# Design review: a nanobody against a RelE/ParE family toxin

## The starting design and how it sits

The target is a RelE/ParE family toxin from a type II toxin-antitoxin system, and the binder is a nanobody of 124 residues.

Target sequence: MFNLELSPDAFKFLKKSTKEVVSRVMNKIDKLREEPFPSDVKRIVNRKEKIFRVRVGDYRIQYIVDQTKNTIIISQIAKRARAY

Starting nanobody: ELQLVESGGGLVQAGGSLTVSCAASGRTQFISYMGWSRQAPGKERELVAGIFGDGATNYADSVKGRFTISRDNAKNTLYLQMNSLKPEDTAMYYCAAFASSLGGSEVPGFTFYWGQGTQVTVSG

Folding the sequences together gives this model.
Amino acid sequence: MFNLELSPDAFKFLKKSTKEVVSRVMNKIDKLREEPFPSDVKRIVNRKEKIFRVRVGDYRIQYIVDQTKNTIIISQIAKRARAY
Amino acid sequence: ELQLVESGGGLVQAGGSLTVSCAASGRTQFISYMGWSRQAPGKERELVAGIFGDGATNYADSVKGRFTISRDNAKNTLYLQMNSLKPEDTAMYYCAAFASSLGGSEVPGFTFYWGQGTQVTVSG
């Protein structure tokens, strides 16, 4: 079981989201604590840090896994069509 | 530190009701979100319900209409009222919270805290 942190931007997104989006996104985040590398994970290339991404419907969750501290840091949550 | 202690679990017959509670202590003024998740033996953990500091709530589809989350800010206590219980609701119920970090670390944000759980068993 991993420790979990949210960035201010990730928390702000959840605070402004609809009830349905909050429920779905929070459930996905909670599951990452047990398995930080689910079958749908993608790694974002071209970064010094290993940044990972998973999907929840029209949204994506970006995060960092620090295995030395056993911690997942949720850095961004965004709607998929908005980011390139 | 923030500490979360669950209570109120037990055995209940299908169709019955039960309220579980979570007492928060320590850095309670920094709590920005509280919620309940559950895990049945051999199953994945699932989010049940959550509540933000402004009172906005969210629920898993599996419990909508049957479960109500609420928070008593004066007592720093989170509640989950569970009605129309089914054998499928049998699980360990965990309280959780996000609390803002006070700085001093490399990345400011919100830290997740987790209780030890309270068992709810629904016999049918």

Every structure here is predicted, and every verdict on binding is computed from those structures, not measured. Residues are numbered sequentially along each chain, without an antibody numbering scheme.

The nanobody covers a helical face of the target and the edge of a neighbouring strand. On the helical face, the target's Phe11 is surrounded by binder residues from all three loops: Ser32 and Tyr33 of CDR1, Phe52 of CDR2 and Phe110 of CDR3. Elsewhere in CDR2, Asp54 forms a salt bridge with target Lys15, and Asn58 rests against target Lys19 and Val22.

Along the strand, binder Phe110 and Phe112 make backbone hydrogen bonds with target Leu6 and Leu4 respectively, while binder Phe98 lies against both leucines and target Met26. The framework also takes part, with Glu44 and Arg45 forming salt bridges to target Lys31 and Glu34, and Leu47 and Trp114 touching the helical face.

Each round makes one or two substitutions in the incumbent, the best design so far, and is judged against it.

## CDR2 on the helical face and CDR3 along the strand

Round 1 changes binder Phe52 to Leu and Phe112 to Met, and the variant ranks far lower. In the starting design, Phe52 nestles among target Phe11, Leu14, Lys15 and Val22, and Phe112 lies against target Leu4 and Arg33. The variant cannot be placed on the target with confidence, so its contacts are unknown. Both replacements are hydrophobic, which suggests that ring shape or size matters at one or both sites.

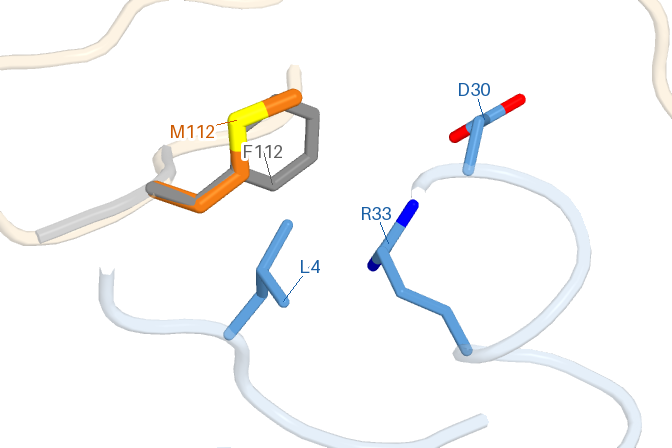
Phe112 to Met, laid onto the earlier pose, with the old side chain gray, the new one orange, and target Leu4, Asp30 and Arg33 blue. Here and below, any dashes link polar atoms that lie close in one sampled model; the text follows the consensus of the predictions, so the two can differ.

Round 2 changes binder Asn58 to Asp and Gly109 to Leu, and the result ranks higher. Asp58 gives up the contact with target Val22 but stays against Lys19, where its negative charge now makes a salt bridge. Gly109 only grazes target Leu6 and Pro8, whereas Leu109 has a side chain to lay across Glu5 and Ile73 on the target's strands.

Nearby, binder Val107 and Thr111 come into contact with target Pro8 and Glu5, while binder Phe112 and Trp114 leave target Arg33. The charge pair and the added packing are both plausible sources of the gain, and this round cannot separate them. Both substitutions are carried forward in the new incumbent.

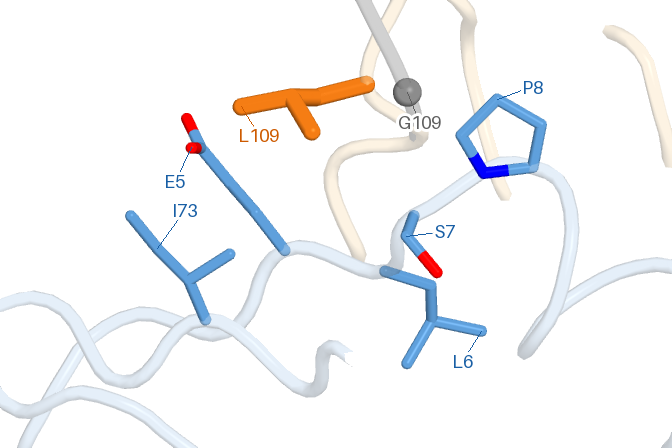
Gly109 to Leu, with target Glu5, Leu6, Ser7, Pro8 and Ile73.

In round 3, binder Phe52 to Tyr and Leu109 to Arg are together expected to hurt greatly. The incumbent holds Phe52 against target Phe11 and Lys15, and Leu109 against target Glu5 and Ile73. No reliable arrangement emerges for the variant. Each substitution brings a polar group to a packing contact, so either could be responsible.

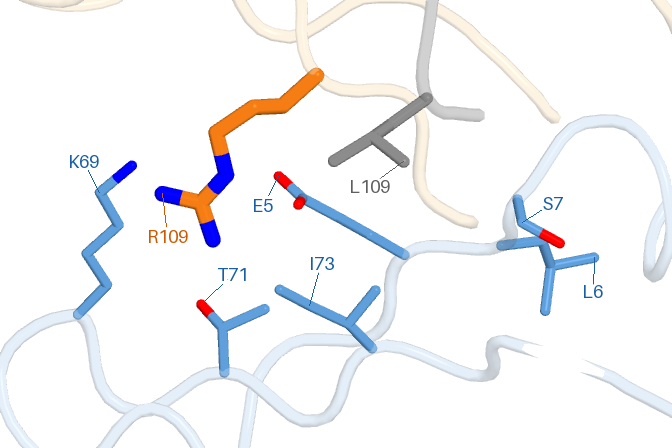
Leu109 to Arg, overlaid on the earlier pose near target Glu5, Lys69, Thr71 and Ile73.

## Around target Phe11 and Leu6

Round 4 pairs binder Tyr59 to Met with Phe110 to Val, and it ranks lower. The backbone hydrogen bond between Tyr59 and target Lys19 disappears, leaving Met59 only faintly in contact. Val110 keeps the backbone bond to target Leu6 and still touches Phe11, but it no longer reaches Pro8 as the ring does. Either loss may explain the decline, which comes despite binder Trp114 regaining target Arg33.

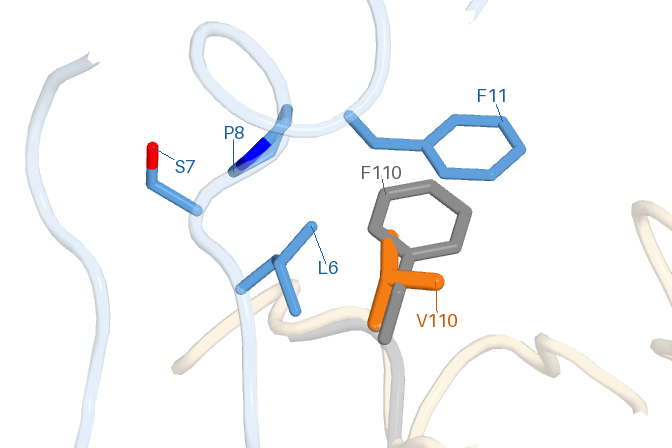
Phe110 to Val, beside target Leu6, Ser7, Pro8 and Phe11.

Round 5 tries binder Phe110 to Tyr alone, and the ranking is essentially unchanged. Tyrosine reproduces the backbone bond with target Leu6 and the packing against Pro8 and Phe11. The site appears to accept a hydroxyl without profiting from it, and the incumbent keeps Phe110.

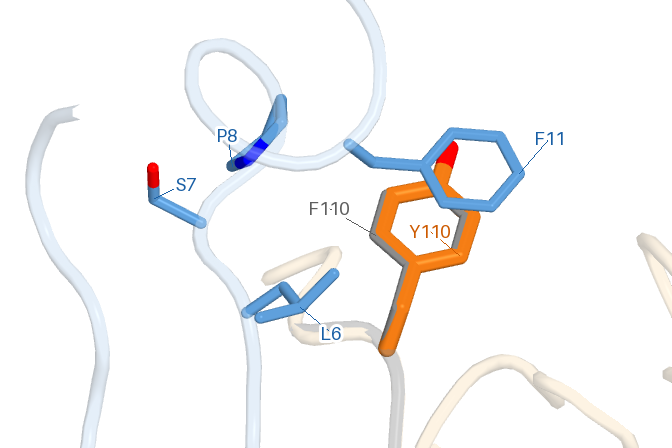
Phe110 to Tyr, beside target Leu6, Ser7, Pro8 and Phe11.

With binder Phe52 to Tyr and Pro108 to Leu, round 6 ranks far lower. The prediction fails to settle on a trustworthy complex. Since Pro108 only brushes target Pro8, while Phe52 presses on target Phe11 and Lys15, the tyrosine is the likelier cause, although removing a proline could also loosen CDR3.

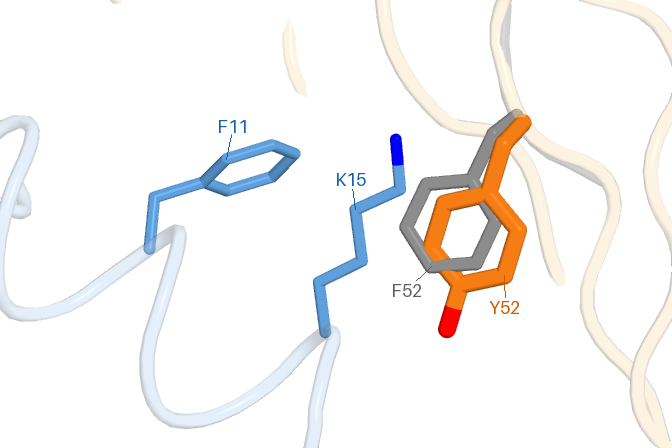
Phe52 to Tyr, overlaid on the earlier pose with target Phe11 and Lys15.

Round 7 makes binder Ser32 to Ile and Phe98 to Leu, a combination expected to hurt severely. Both positions keep their partners: residue 32 still touches target Phe11, and residue 98 target Leu6 and Phe11. Around them, binder Tyr33 loses target Phe11, while binder Phe112 and Trp114 pick up target Leu6 and Leu4. The hydrophobic cluster may be repacking less snugly, but the contacts do not account for so large a fall.

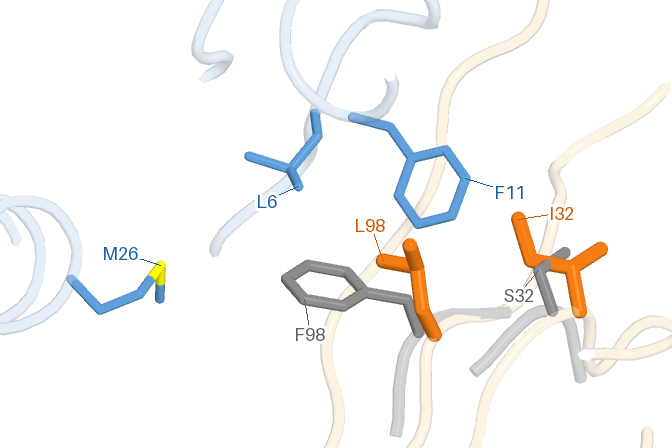
Phe98 to Leu and Ser32 to Ile, with target Leu6, Phe11 and Met26.

## The strand edge

Round 8 changes only binder Phe112 to Thr, and the design ranks far below the incumbent. Phe112 bonds to the backbone of target Leu4 and sets its ring against Leu4 and Met26. With threonine, the nanobody's placement becomes uncertain. Threonine could in principle make the same backbone bond, so the large hydrophobic side chain is probably what holds this end of CDR3 in place.

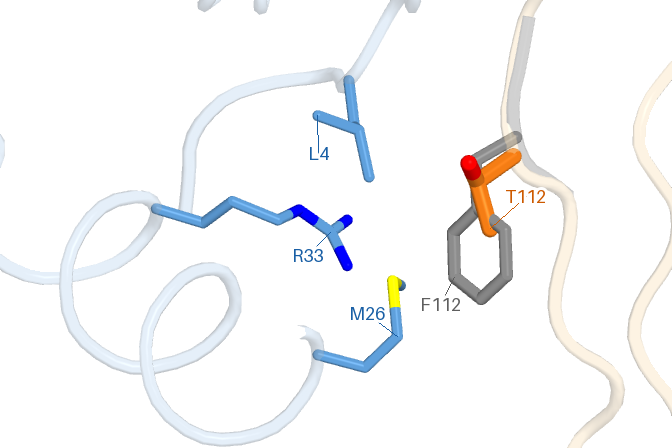
Phe112 to Thr, laid onto the earlier pose near target Leu4, Met26 and Arg33.

Binder Pro108 to Arg and Leu109 to Asp make up round 9, which ranks much lower. There is no dependable model of the new contacts. Aspartate would put a negative charge beside target Glu5 and remove the leucine's hydrophobic cover from Ile73. That is a reasonable explanation, but the arginine replacing the lightly engaged proline may contribute too.

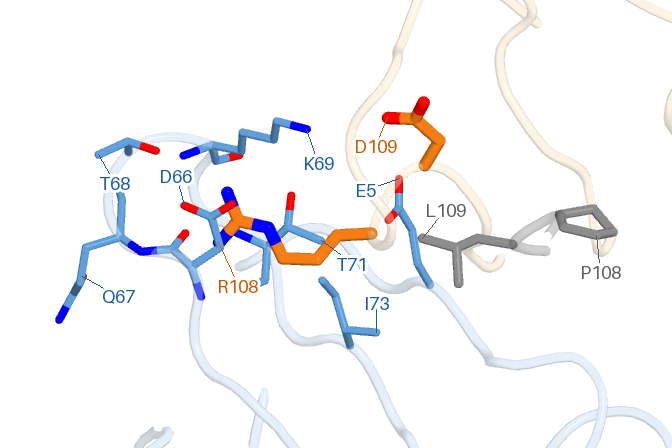
Leu109 to Asp and Pro108 to Arg, laid onto the earlier pose with target residues including Glu5, Asp66, Lys69 and Ile73.

## CDR1 and CDR2 at target Phe11 and Lys15

Round 10 combines binder Tyr33 to His with Leu109 to Ile and ranks far lower. In the incumbent, Tyr33 leans on target Phe11 and Leu109 spans target Glu5 and Ile73; the variant has no clearly predicted position. Histidine is smaller and more polar than tyrosine, and isoleucine branches closer to the backbone than leucine. Either difference could disturb a close fit.

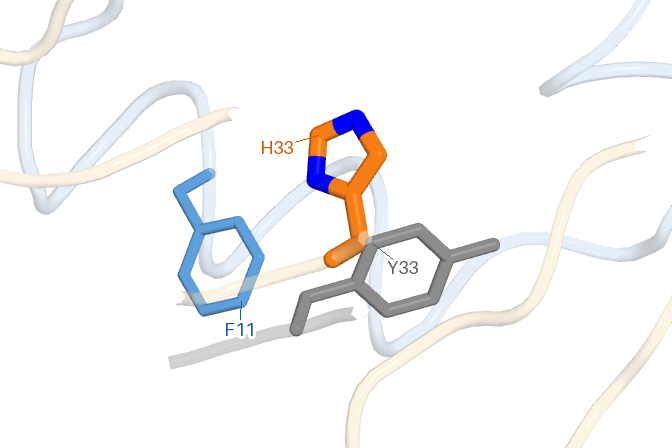
Tyr33 to His, next to target Phe11.

In round 11, binder Phe52 to Trp is expected to hurt. The larger ring keeps target Phe11 and Lys15 and also reaches Leu14, and binder Trp114 gains target Asp30. However, the salt bridge between binder Asp58 and target Lys19 is lost. The extra bulk may shift CDR2 enough to trade a useful charge pair for packing of less value.

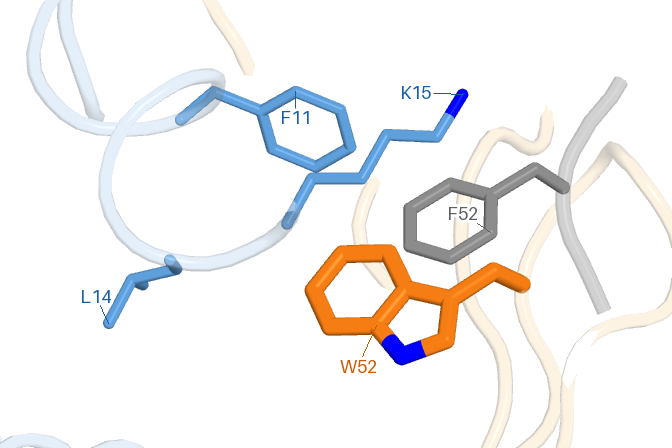
Phe52 to Trp, with target Phe11, Leu14 and Lys15.

Round 12 changes binder Asp54 to Lys and Tyr59 to His, and the pair ranks far lower. The original residues provide the salt bridge to target Lys15 and a backbone hydrogen bond to target Lys19. The variant's complex is too uncertain to read. Facing Lys15 with another lysine would turn attraction into repulsion, a likely cause, though the histidine's share is unknown.

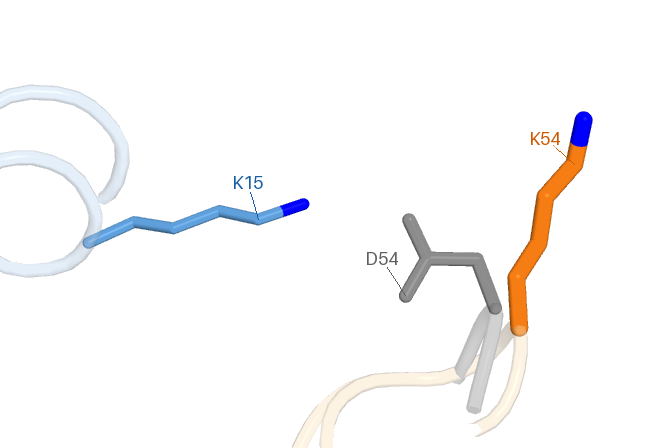
Asp54 to Lys, overlaid on the earlier pose beside target Lys15.

For round 13, binder Ser32 to Leu accompanies Phe52 to Gln, and the variant ranks much lower. Both original residues touch target Phe11, and no convincing placement is found once they change. Leucine may crowd a space that suits serine, and glutamine puts a flexible polar chain where a flat nonpolar ring sits. The two effects cannot be separated here.

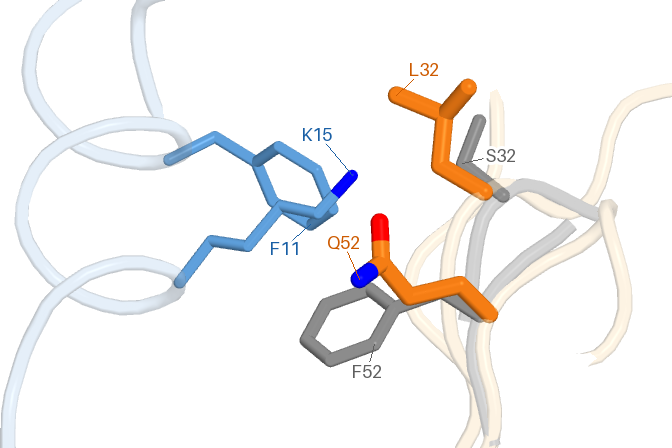
Phe52 to Gln and Ser32 to Leu, laid onto the earlier pose with target Phe11 and Lys15.

Round 14 tests binder Phe52 to Tyr by itself, and it ranks far lower. The incumbent's packing on target Phe11 and Lys15 gives way to an unreliable prediction. This substitution would suffice to explain rounds 3 and 6, which therefore say little about their other substitutions.

Size alone is an unlikely reason, since the larger tryptophan does less harm. More probably, the hydroxyl at the ring's tip lands where it has no room or no hydrogen-bond partner. The same change is neutral at binder position 110, so how conservative a substitution is depends on its surroundings.

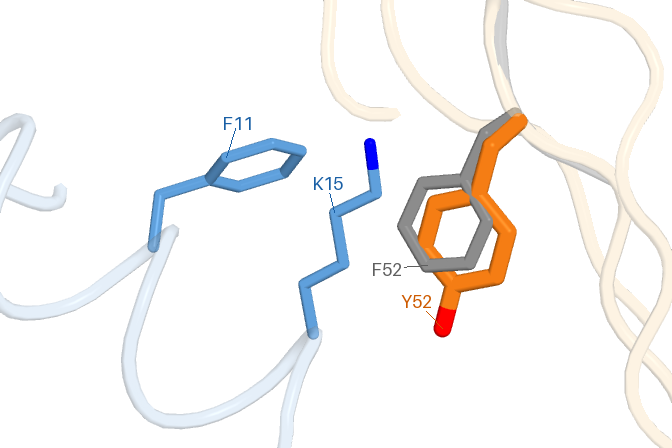
Phe52 to Tyr, laid onto the earlier pose next to target Phe11 and Lys15.

## The strand's polar side and the helical face

Round 15 tests binder Thr111 to Arg by itself, and it ranks higher. Threonine touches target Glu5 and hydrogen-bonds to it. Arginine forms a salt bridge with Glu5, extends to a hydrogen bond with target Asn3, and lies along both. Its length and charge appear to suit these polar side chains, which alternate along the strand with the leucines held by binder Phe110 and Phe112. Arg111 is carried forward in the new incumbent.

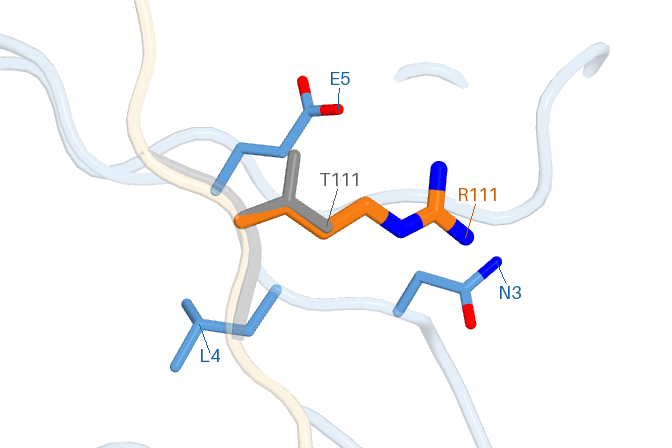
Thr111 to Arg, with target Asn3, Leu4 and Glu5.

Round 16 adds binder Phe52 to Gln and Pro108 to Leu to that design, and together they are expected to hurt greatly. Gln52 loses target Phe11 and only skims Lys15, while Leu108 makes fuller contact with target Pro8 than the proline does. Given the other results at position 52, the missing ring is the likelier cause, though neither substitution is tested alone.

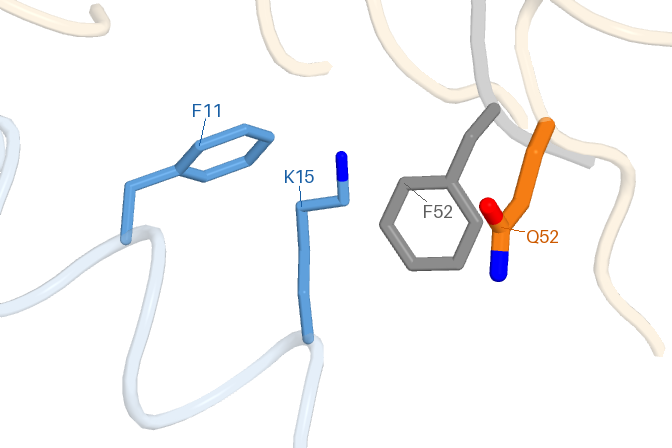
Phe52 to Gln, with target Phe11 and Lys15.

## The whole interface

The best design is that of round 15, carrying Asn58 to Asp, Gly109 to Leu and Thr111 to Arg. It ranks far higher than the start, and its interface is predicted with moderate confidence.

Final nanobody: ELQLVESGGGLVQAGGSLTVSCAASGRTQFISYMGWSRQAPGKERELVAGIFGDGATDYADSVKGRFTISRDNAKNTLYLQMNSLKPEDTAMYYCAAFASSLGGSEVPLFRFYWGQGTQVTVSG

Its framework contacts differ from those at the start. Binder Glu44 and Arg45 now hydrogen-bond to target Asn27, binder Leu47 lies against target Lys19 and Val22, and binder Trp114 meets target Asp30. No round changes these binder residues, so their importance is untested.

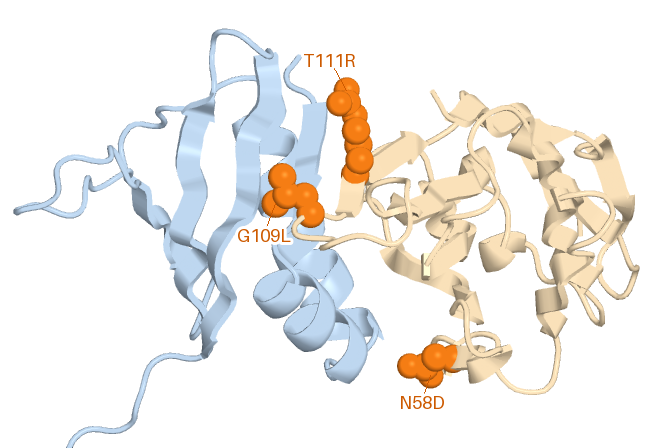
The final complex, with the target pale blue, the binder pale orange, and side chains that differ from the start as orange spheres.

## What the predictions favor

The predictions favor aromatic side chains over the target's hydrophobic patch of Leu4, Leu6, Phe11 and Met26. The clearest cases are binder Phe52, which outranks both tyrosine and tryptophan, and Phe112, which threonine cannot replace. Position 110 accepts phenylalanine or tyrosine, with its backbone paired to the target strand. Binder Ser32, Tyr33, Tyr59 and Phe98 are prudent to keep, although the evidence for them comes only from paired substitutions.

Around that patch, the predictions favor complementary charges: aspartates at binder positions 54 and 58 facing target Lys15 and Lys19, and arginine at 111 facing target Glu5 and Asn3. Leucine at binder position 109 extends the packing to target Ile73. Of these, only the arginine's benefit is shown in isolation.

The changes to avoid are those that shrink the central aromatic residues, add polarity or bulk at position 52, or, less certainly, set a like charge against target Lys15 or Glu5. The gains in predicted binding come from leaving the aromatic core intact and adding contacts at its rim.